# Fitting a Minibinder to an Acinetobacter Surface

How does a small protein cover a greasy patch that is ringed with charges? Burying nonpolar side chains is favorable, but a charged group that loses its water needs a partner in return. This is the problem posed by a mostly helical site on our target, a surface-adhesin protein E-like domain-containing protein from Acinetobacter.

Target sequence: MKKYLLASLMIIYGNSYANTDYHPDDYSYQDIIKYREMINTIPNDKFLKSLSSLYAISPEINKTTTLRPNDIILKTDNTVTVWFTRKLLKDDSLTYPIKLRTGDKVKQQYNIDCYNYRSALLNTIVYRGHSVLTSHKESYESYNDITPQTVLASVATRACIFQAALERKKLLISE

Starting binder, 81 residues: MKKILDTPEEQEKFLKKLFKKAIKKYDKDGDGYISSFFKLRLTLDGLFLLMLPDEETADEKAKKYGIPEEIVDLIKEVEEE

Every structure here, and every gain, loss or tie, is a computational estimate rather than a measurement. Each round alters the current lead, meaning the best binder so far.

## Round 1

Q: Say we engineer D6Q+M51Y into the binder. Is the prediction a gain, a loss, or no real difference in binding?

A: A loss. The binder's loop residue D6 forms a salt bridge with target K49, which neutral glutamine hardly reaches. In the binder's second helix, M51 rests against target K46 and S50, while tyrosine keeps only K46. The pose also shifts, and we cannot divide the blame between the changes. The starting design stays.

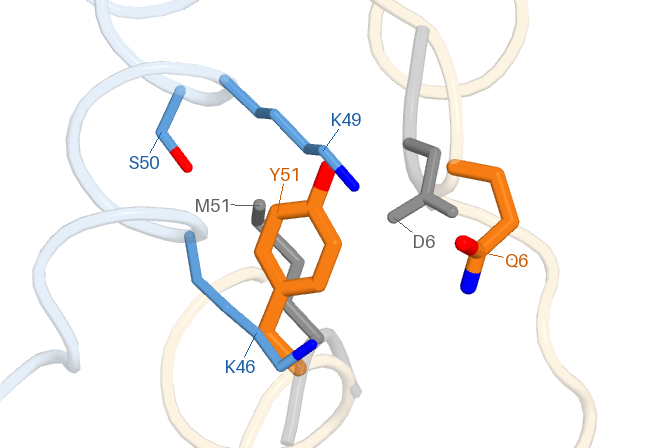
D6Q+M51Y near target K46, K49 and S50, with old side chains gray, new ones orange and target residues blue. Only one of the repeated predictions is pictured each time, with dashes for its possible hydrogen bonds; only those that persist from model to model count as bonds in the text.

## Round 2

Q: Where does D45G land relative to the current lead?

A: Far below it in predicted binding. From the binder's second helix, D45 pairs with target K34 and both hydrogen-bonds to and leans on target Y35. Glycine can supply none of these side-chain interactions and tends to loosen helices. Either may explain why the variant cannot be placed reliably on the target.

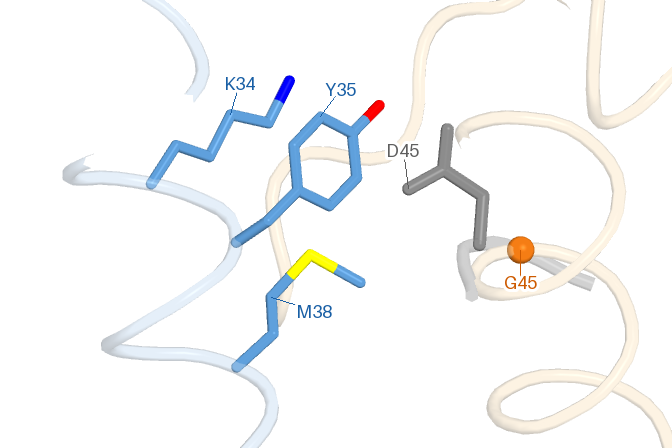
D45G beside target K34, Y35 and M38.

## Round 3

Q: Does Y65I give better predicted affinity than the current lead has?

A: No, poorer affinity. This position in the binder's third helix touches target M38 with either side chain, so the contacts do not explain the loss. Perhaps a flat ring covers this surface better than a branched chain.

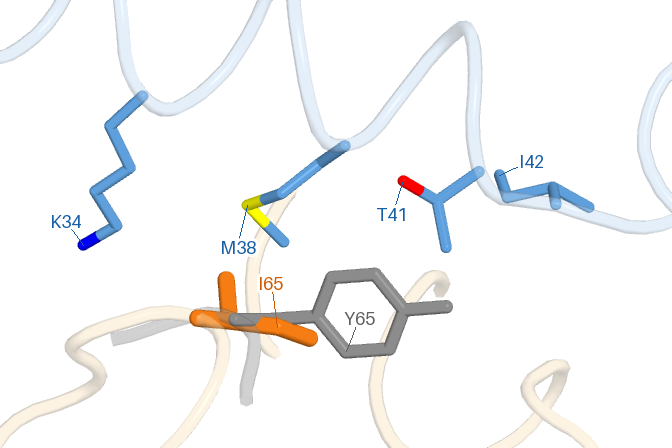
Y65I with target K34, M38, T41 and I42.

## Round 4

Q: What is the computed effect of R41L on affinity?

A: Affinity decreases sharply. R41, in the binder's second helix, bridges to target D31 but also lies near the positive target K34. Leucine removes both the attraction and the repulsion, and no dependable pose emerges. The salt bridge appears to outweigh the cost of neighboring like charges.

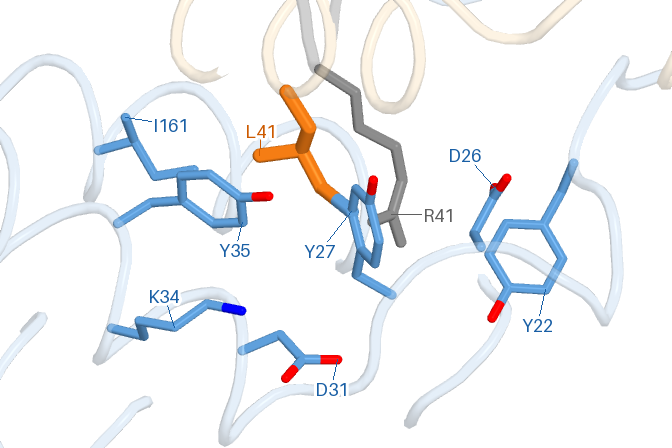
R41L amid target Y27, D31, K34 and Y35.

## Round 5

Q: Is the F38W variant predicted to bind more strongly?

A: Yes, it appears to. F38, in the binder's second helix, only grazes target D25, and tryptophan holds no consistent target contact. Elsewhere, binder M51 gains contact with target I42, and binder Y65 with target K34. The benefit may be indirect, with the larger ring adjusting how the binder's helices sit. F38W joins the current lead.

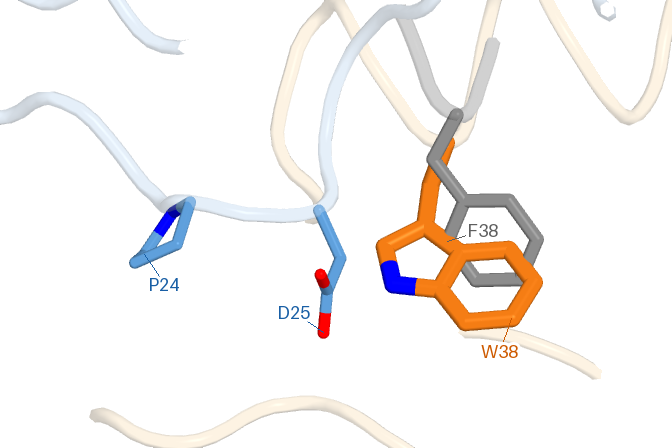
F38W near target P24 and D25.

## Round 6

Q: Suppose we introduce R41L+G66Q. Gain, loss, or no real difference in modelled binding?

A: A large loss. Binder R41 again gives up its bridge to target D31, while the binder's loop residue G66 has only a marginal contact with target K34 to lose. The variant's placement is uncertain. R41L alone fares similarly, so it probably suffices to explain this result, leaving G66Q's effect unknown.

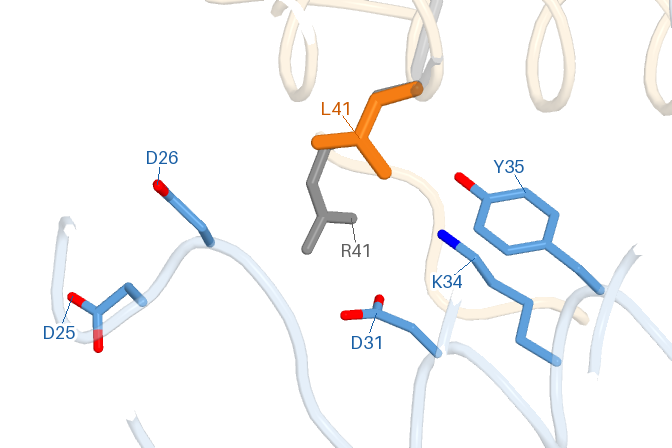
R41L, with the variant laid onto the earlier design's pose, near target D31, K34 and Y35.

## Round 7

Q: Where do the predictions put F48L relative to the current lead?

A: Far below it. From the binder's second helix, F48 nestles among target M38, I39, I42 and L54. Leucine reaches only M38 and I42, and a new contact between binder R41 and target Y27 does not compensate. Both side chains are hydrophobic, so size and shape seem to matter in this pocket.

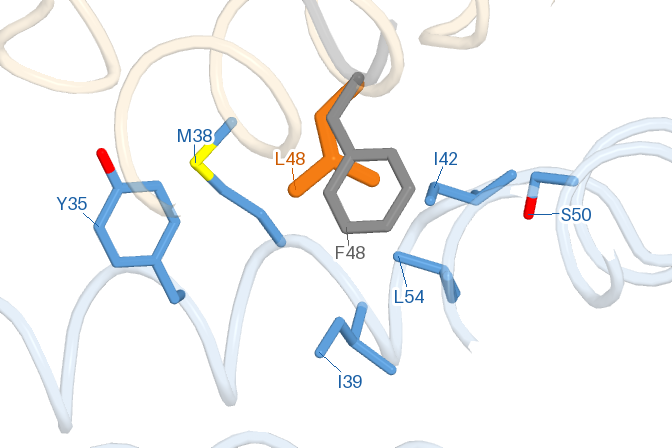
F48L among target M38, I39, I42 and L54.

## Round 8

Q: Does D45Y+Y65F improve on the current lead's computed affinity?

A: No, affinity is much poorer. Tyrosine at binder position 45 cannot form aspartate's salt bridge with target K34 and may crowd target Y35. Binder Y65, lying against target K34, E37 and M38, loses just its hydroxyl. With no trustworthy pose, we cannot read the new contacts. D45G's result makes D45Y the likelier cause, though this pair does not isolate it.

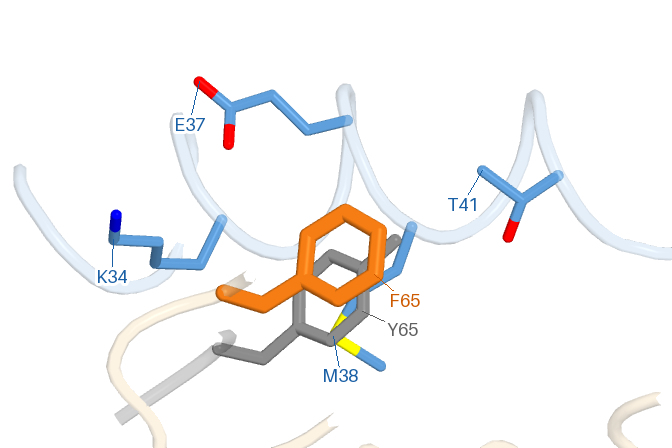
Y65F with target K34, E37, M38 and T41.

## Round 9

Q: How is D6W expected to affect affinity?

A: Affinity decreases. Tryptophan in this binder loop still lies against target K49, but aspartate's salt bridge is gone. Together with the variant carrying D6Q, this suggests that the lysine is better served by an opposite charge than by a neutral neighbor.

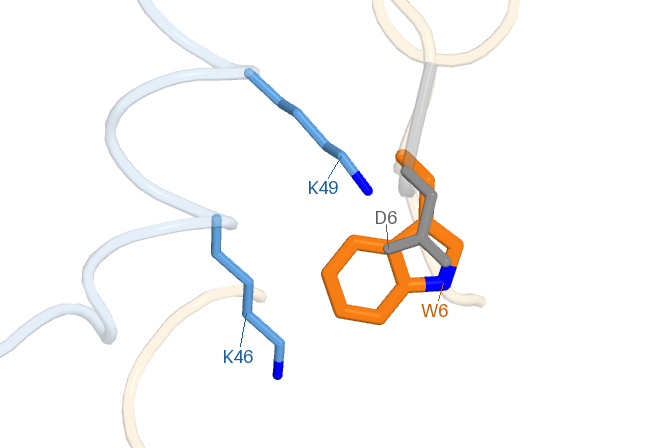
D6W near target K46 and K49.

## Round 10

Q: Is L40V+I67E predicted to strengthen binding?

A: No, it appears to weaken it. L40, in the binder's second helix, touches target Y27 and I57, whereas the shorter valine merely brushes target R158. Binder loop residue I67 skims target M38, and glutamate puts a charge at the fringe of target Y35 and M38. Lost packing or an unpartnered charge could be responsible.

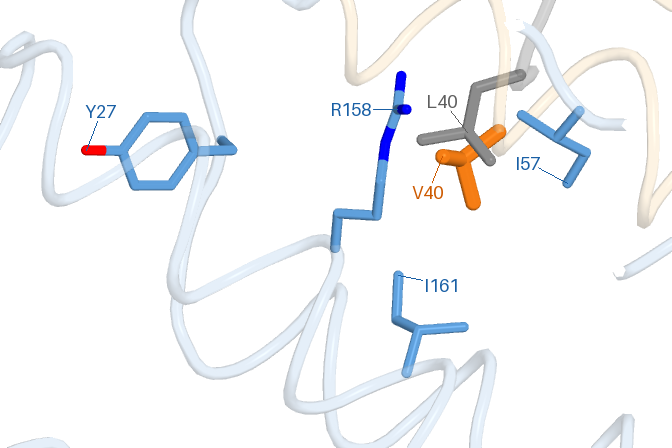
L40V among target Y27, I57, R158 and I161.

## Round 11

Q: Say we build in T43D. Should we expect a gain, a loss, or much the same binding?

A: A large predicted loss. T43, in the binder's second helix, sits against target I57. Aspartate keeps that contact and adds a salt bridge to target R158. However, contacts rearrange elsewhere: some appear, while binder D6 and Q11 lose their bonds to target K49. A new ion pair may not repay the cost of placing charge beside a nonpolar residue.

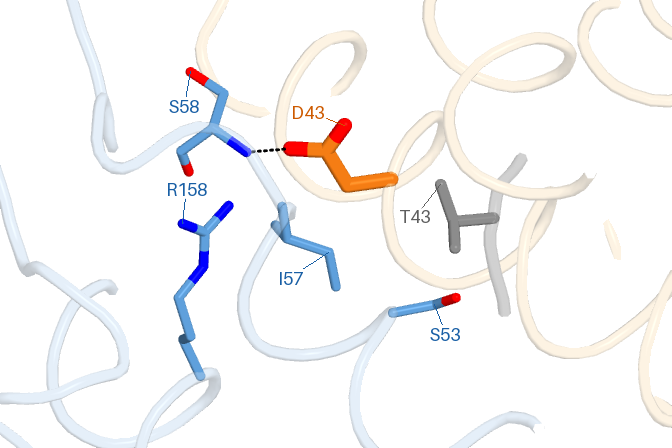
T43D beside target S53, I57 and R158.

## Round 12

Q: Where does S36P+Y65F stand against the current lead?

A: Above it in predicted binding. At the start of the binder's second helix, S36 hydrogen-bonds to the backbone of target E60 and I61. Proline fits against both instead, and its rigidity often suits a helix's first turn. Binder F65 keeps target E37 and M38 while trading K34 for T41. Neither change is tested alone, so the credit belongs to the pair, and both join F38W in the current lead.

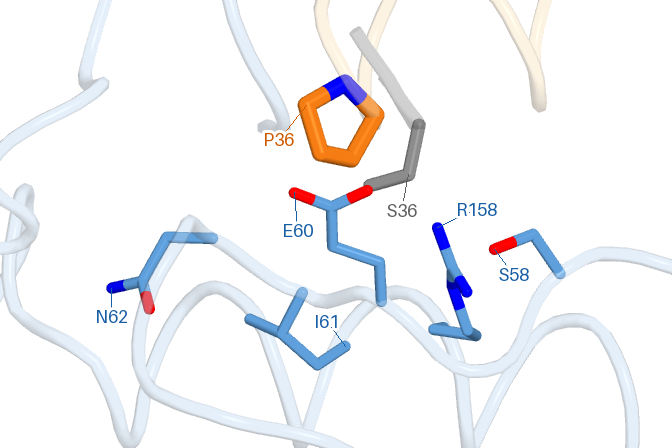
S36P near target E60, I61 and R158.

## Round 13

Q: Does L52F give better modelled affinity than the current lead has?

A: No, far poorer. The binder's loop residue L52 contacts target T41, while phenylalanine reaches target I42, P43 and K46. Meanwhile binder F48 loses target I39 and L54, and binder L44 loses target I161. Extra bulk at the rim may pry the central helix from its seat.

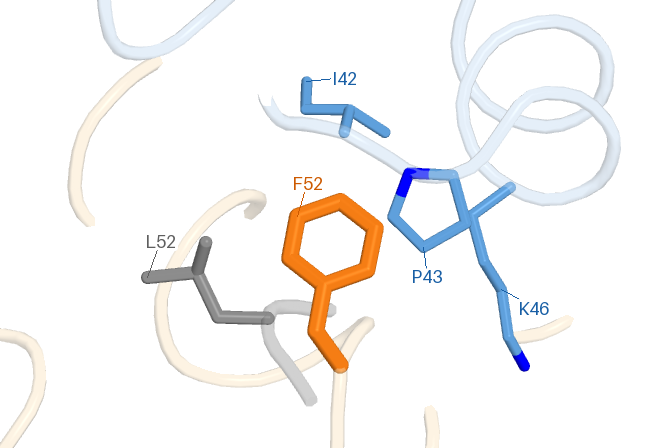
L52F, with the old binder laid onto the new pose, near target I42, P43 and K46.

## Round 14

Q: What does F37Q do to predicted affinity?

A: Nothing discernible. F37, early in the binder's second helix, touches target D26 and Y27, and glutamine retains only D26. The ring seems dispensable at this polar edge. The current lead keeps F37.

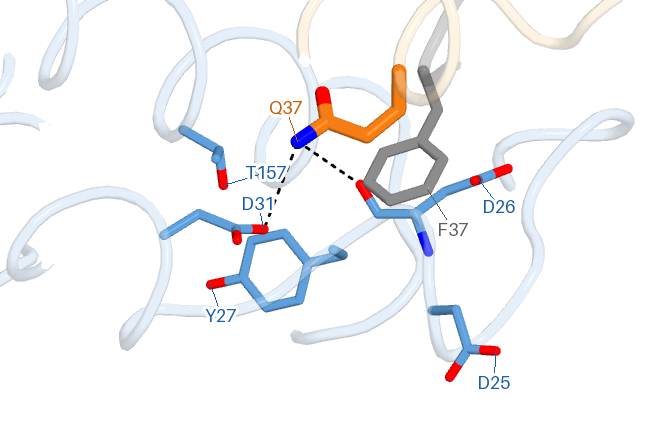
F37Q beside target D25, D26 and Y27.

## Round 15

Q: Is the F37Q+T43W variant expected to bind more tightly?

A: No, it appears to bind more weakly. Binder Q37 leaves target D26 but stays against Y27, adding a backbone hydrogen bond. Binder W43 extends threonine's contact with target I57 to S53, while binder F48 loses target L54. Since F37Q alone is about neutral, suspicion falls on the tryptophan.

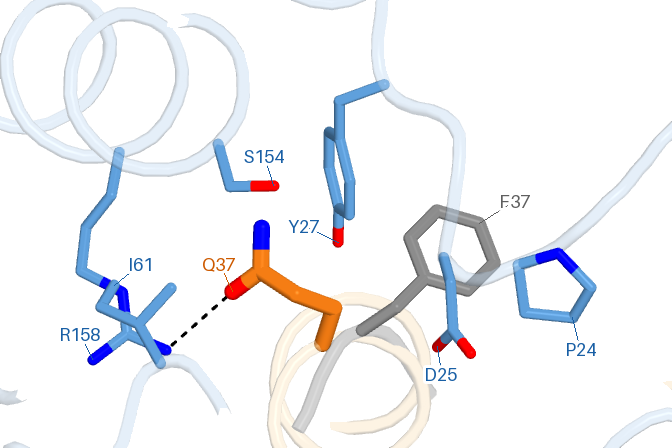
F37Q, with the old binder laid onto the new pose, near target D25, Y27 and R158.

## Round 16

Q: Suppose we make T43W alone. Gain, loss, or no real difference in computed binding?

A: A large loss. Where threonine touches target I57, tryptophan spreads over S53, A56 and I57 and hydrogen-bonds to the S53 backbone. Yet binder F48 again loses target L54, and binder D6 and Q11 lose their bonds to target K49. The ring plausibly acts as a wedge. Why the loss is milder alongside F37Q is uncertain, although those K49 bonds survive there.

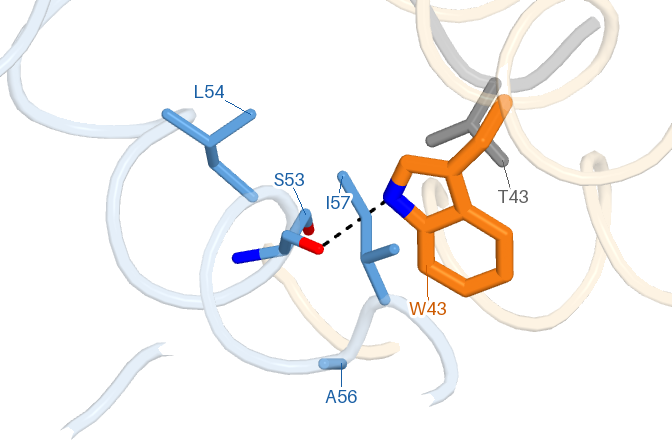
T43W against target S53, L54, A56 and I57.

## Round 17

Q: Where does F48L land now that the current lead carries S36P+Y65F?

A: Far below it in predicted binding. Binder F48 here contacts target Y35, M38, I39, I42 and L54, and leucine again manages only M38 and I42. The same result in two backgrounds supports the inference that leucine underfills this pocket, and F48 stays.

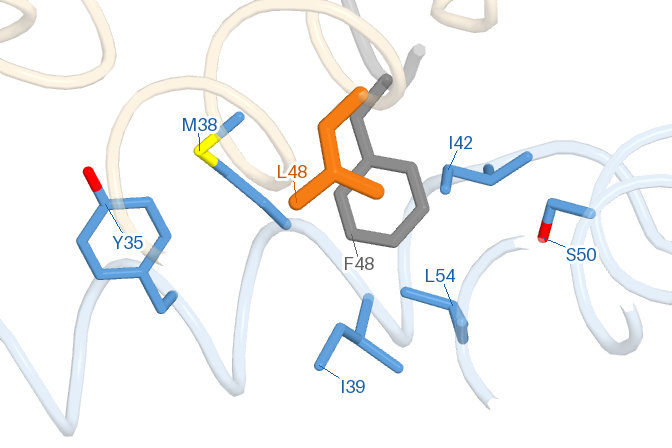
F48L surrounded by target Y35, M38, I39, I42 and L54.

## What this target wants

The best design carries S36P+F38W+Y65F. It is predicted to bind far better than the starting binder, and its interface is modelled with confidence.

Final sequence: MKKILDTPEEQEKFLKKLFKKAIKKYDKDGDGYISPFWKLRLTLDGLFLLMLPDEETADEKAKKFGIPEEIVDLIKEVEEE

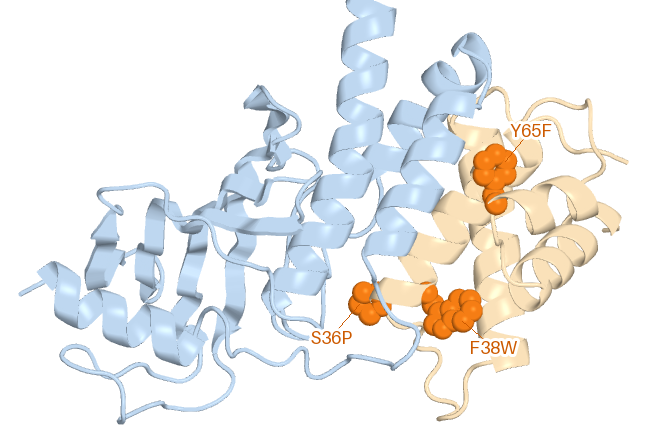
The final complex, with the target pale blue, the binder pale orange and the side chains of S36P+F38W+Y65F as orange spheres.

The predictions favor an interface carried by the binder's second helix. Aromatic F48 fills the pocket of target Y35, M38, I39, I42 and L54, with binder L40 and L44 extending the nonpolar contact. Around them, charges are matched: binder R41 with target D31, binder D45 with target K34, and the binder's loop residue D6 with target K49.

At the binder's edges, they favor tryptophan at 38 and proline at 36 together with phenylalanine at 65, while position 37 tolerates glutamine. They disfavor removing those salt bridges, shrinking F48, enlarging L52, or replacing small, neutral T43 with something acidic or bulky. In these models, a new local contact is a poor trade when the central packing or an established charge pair is lost with it.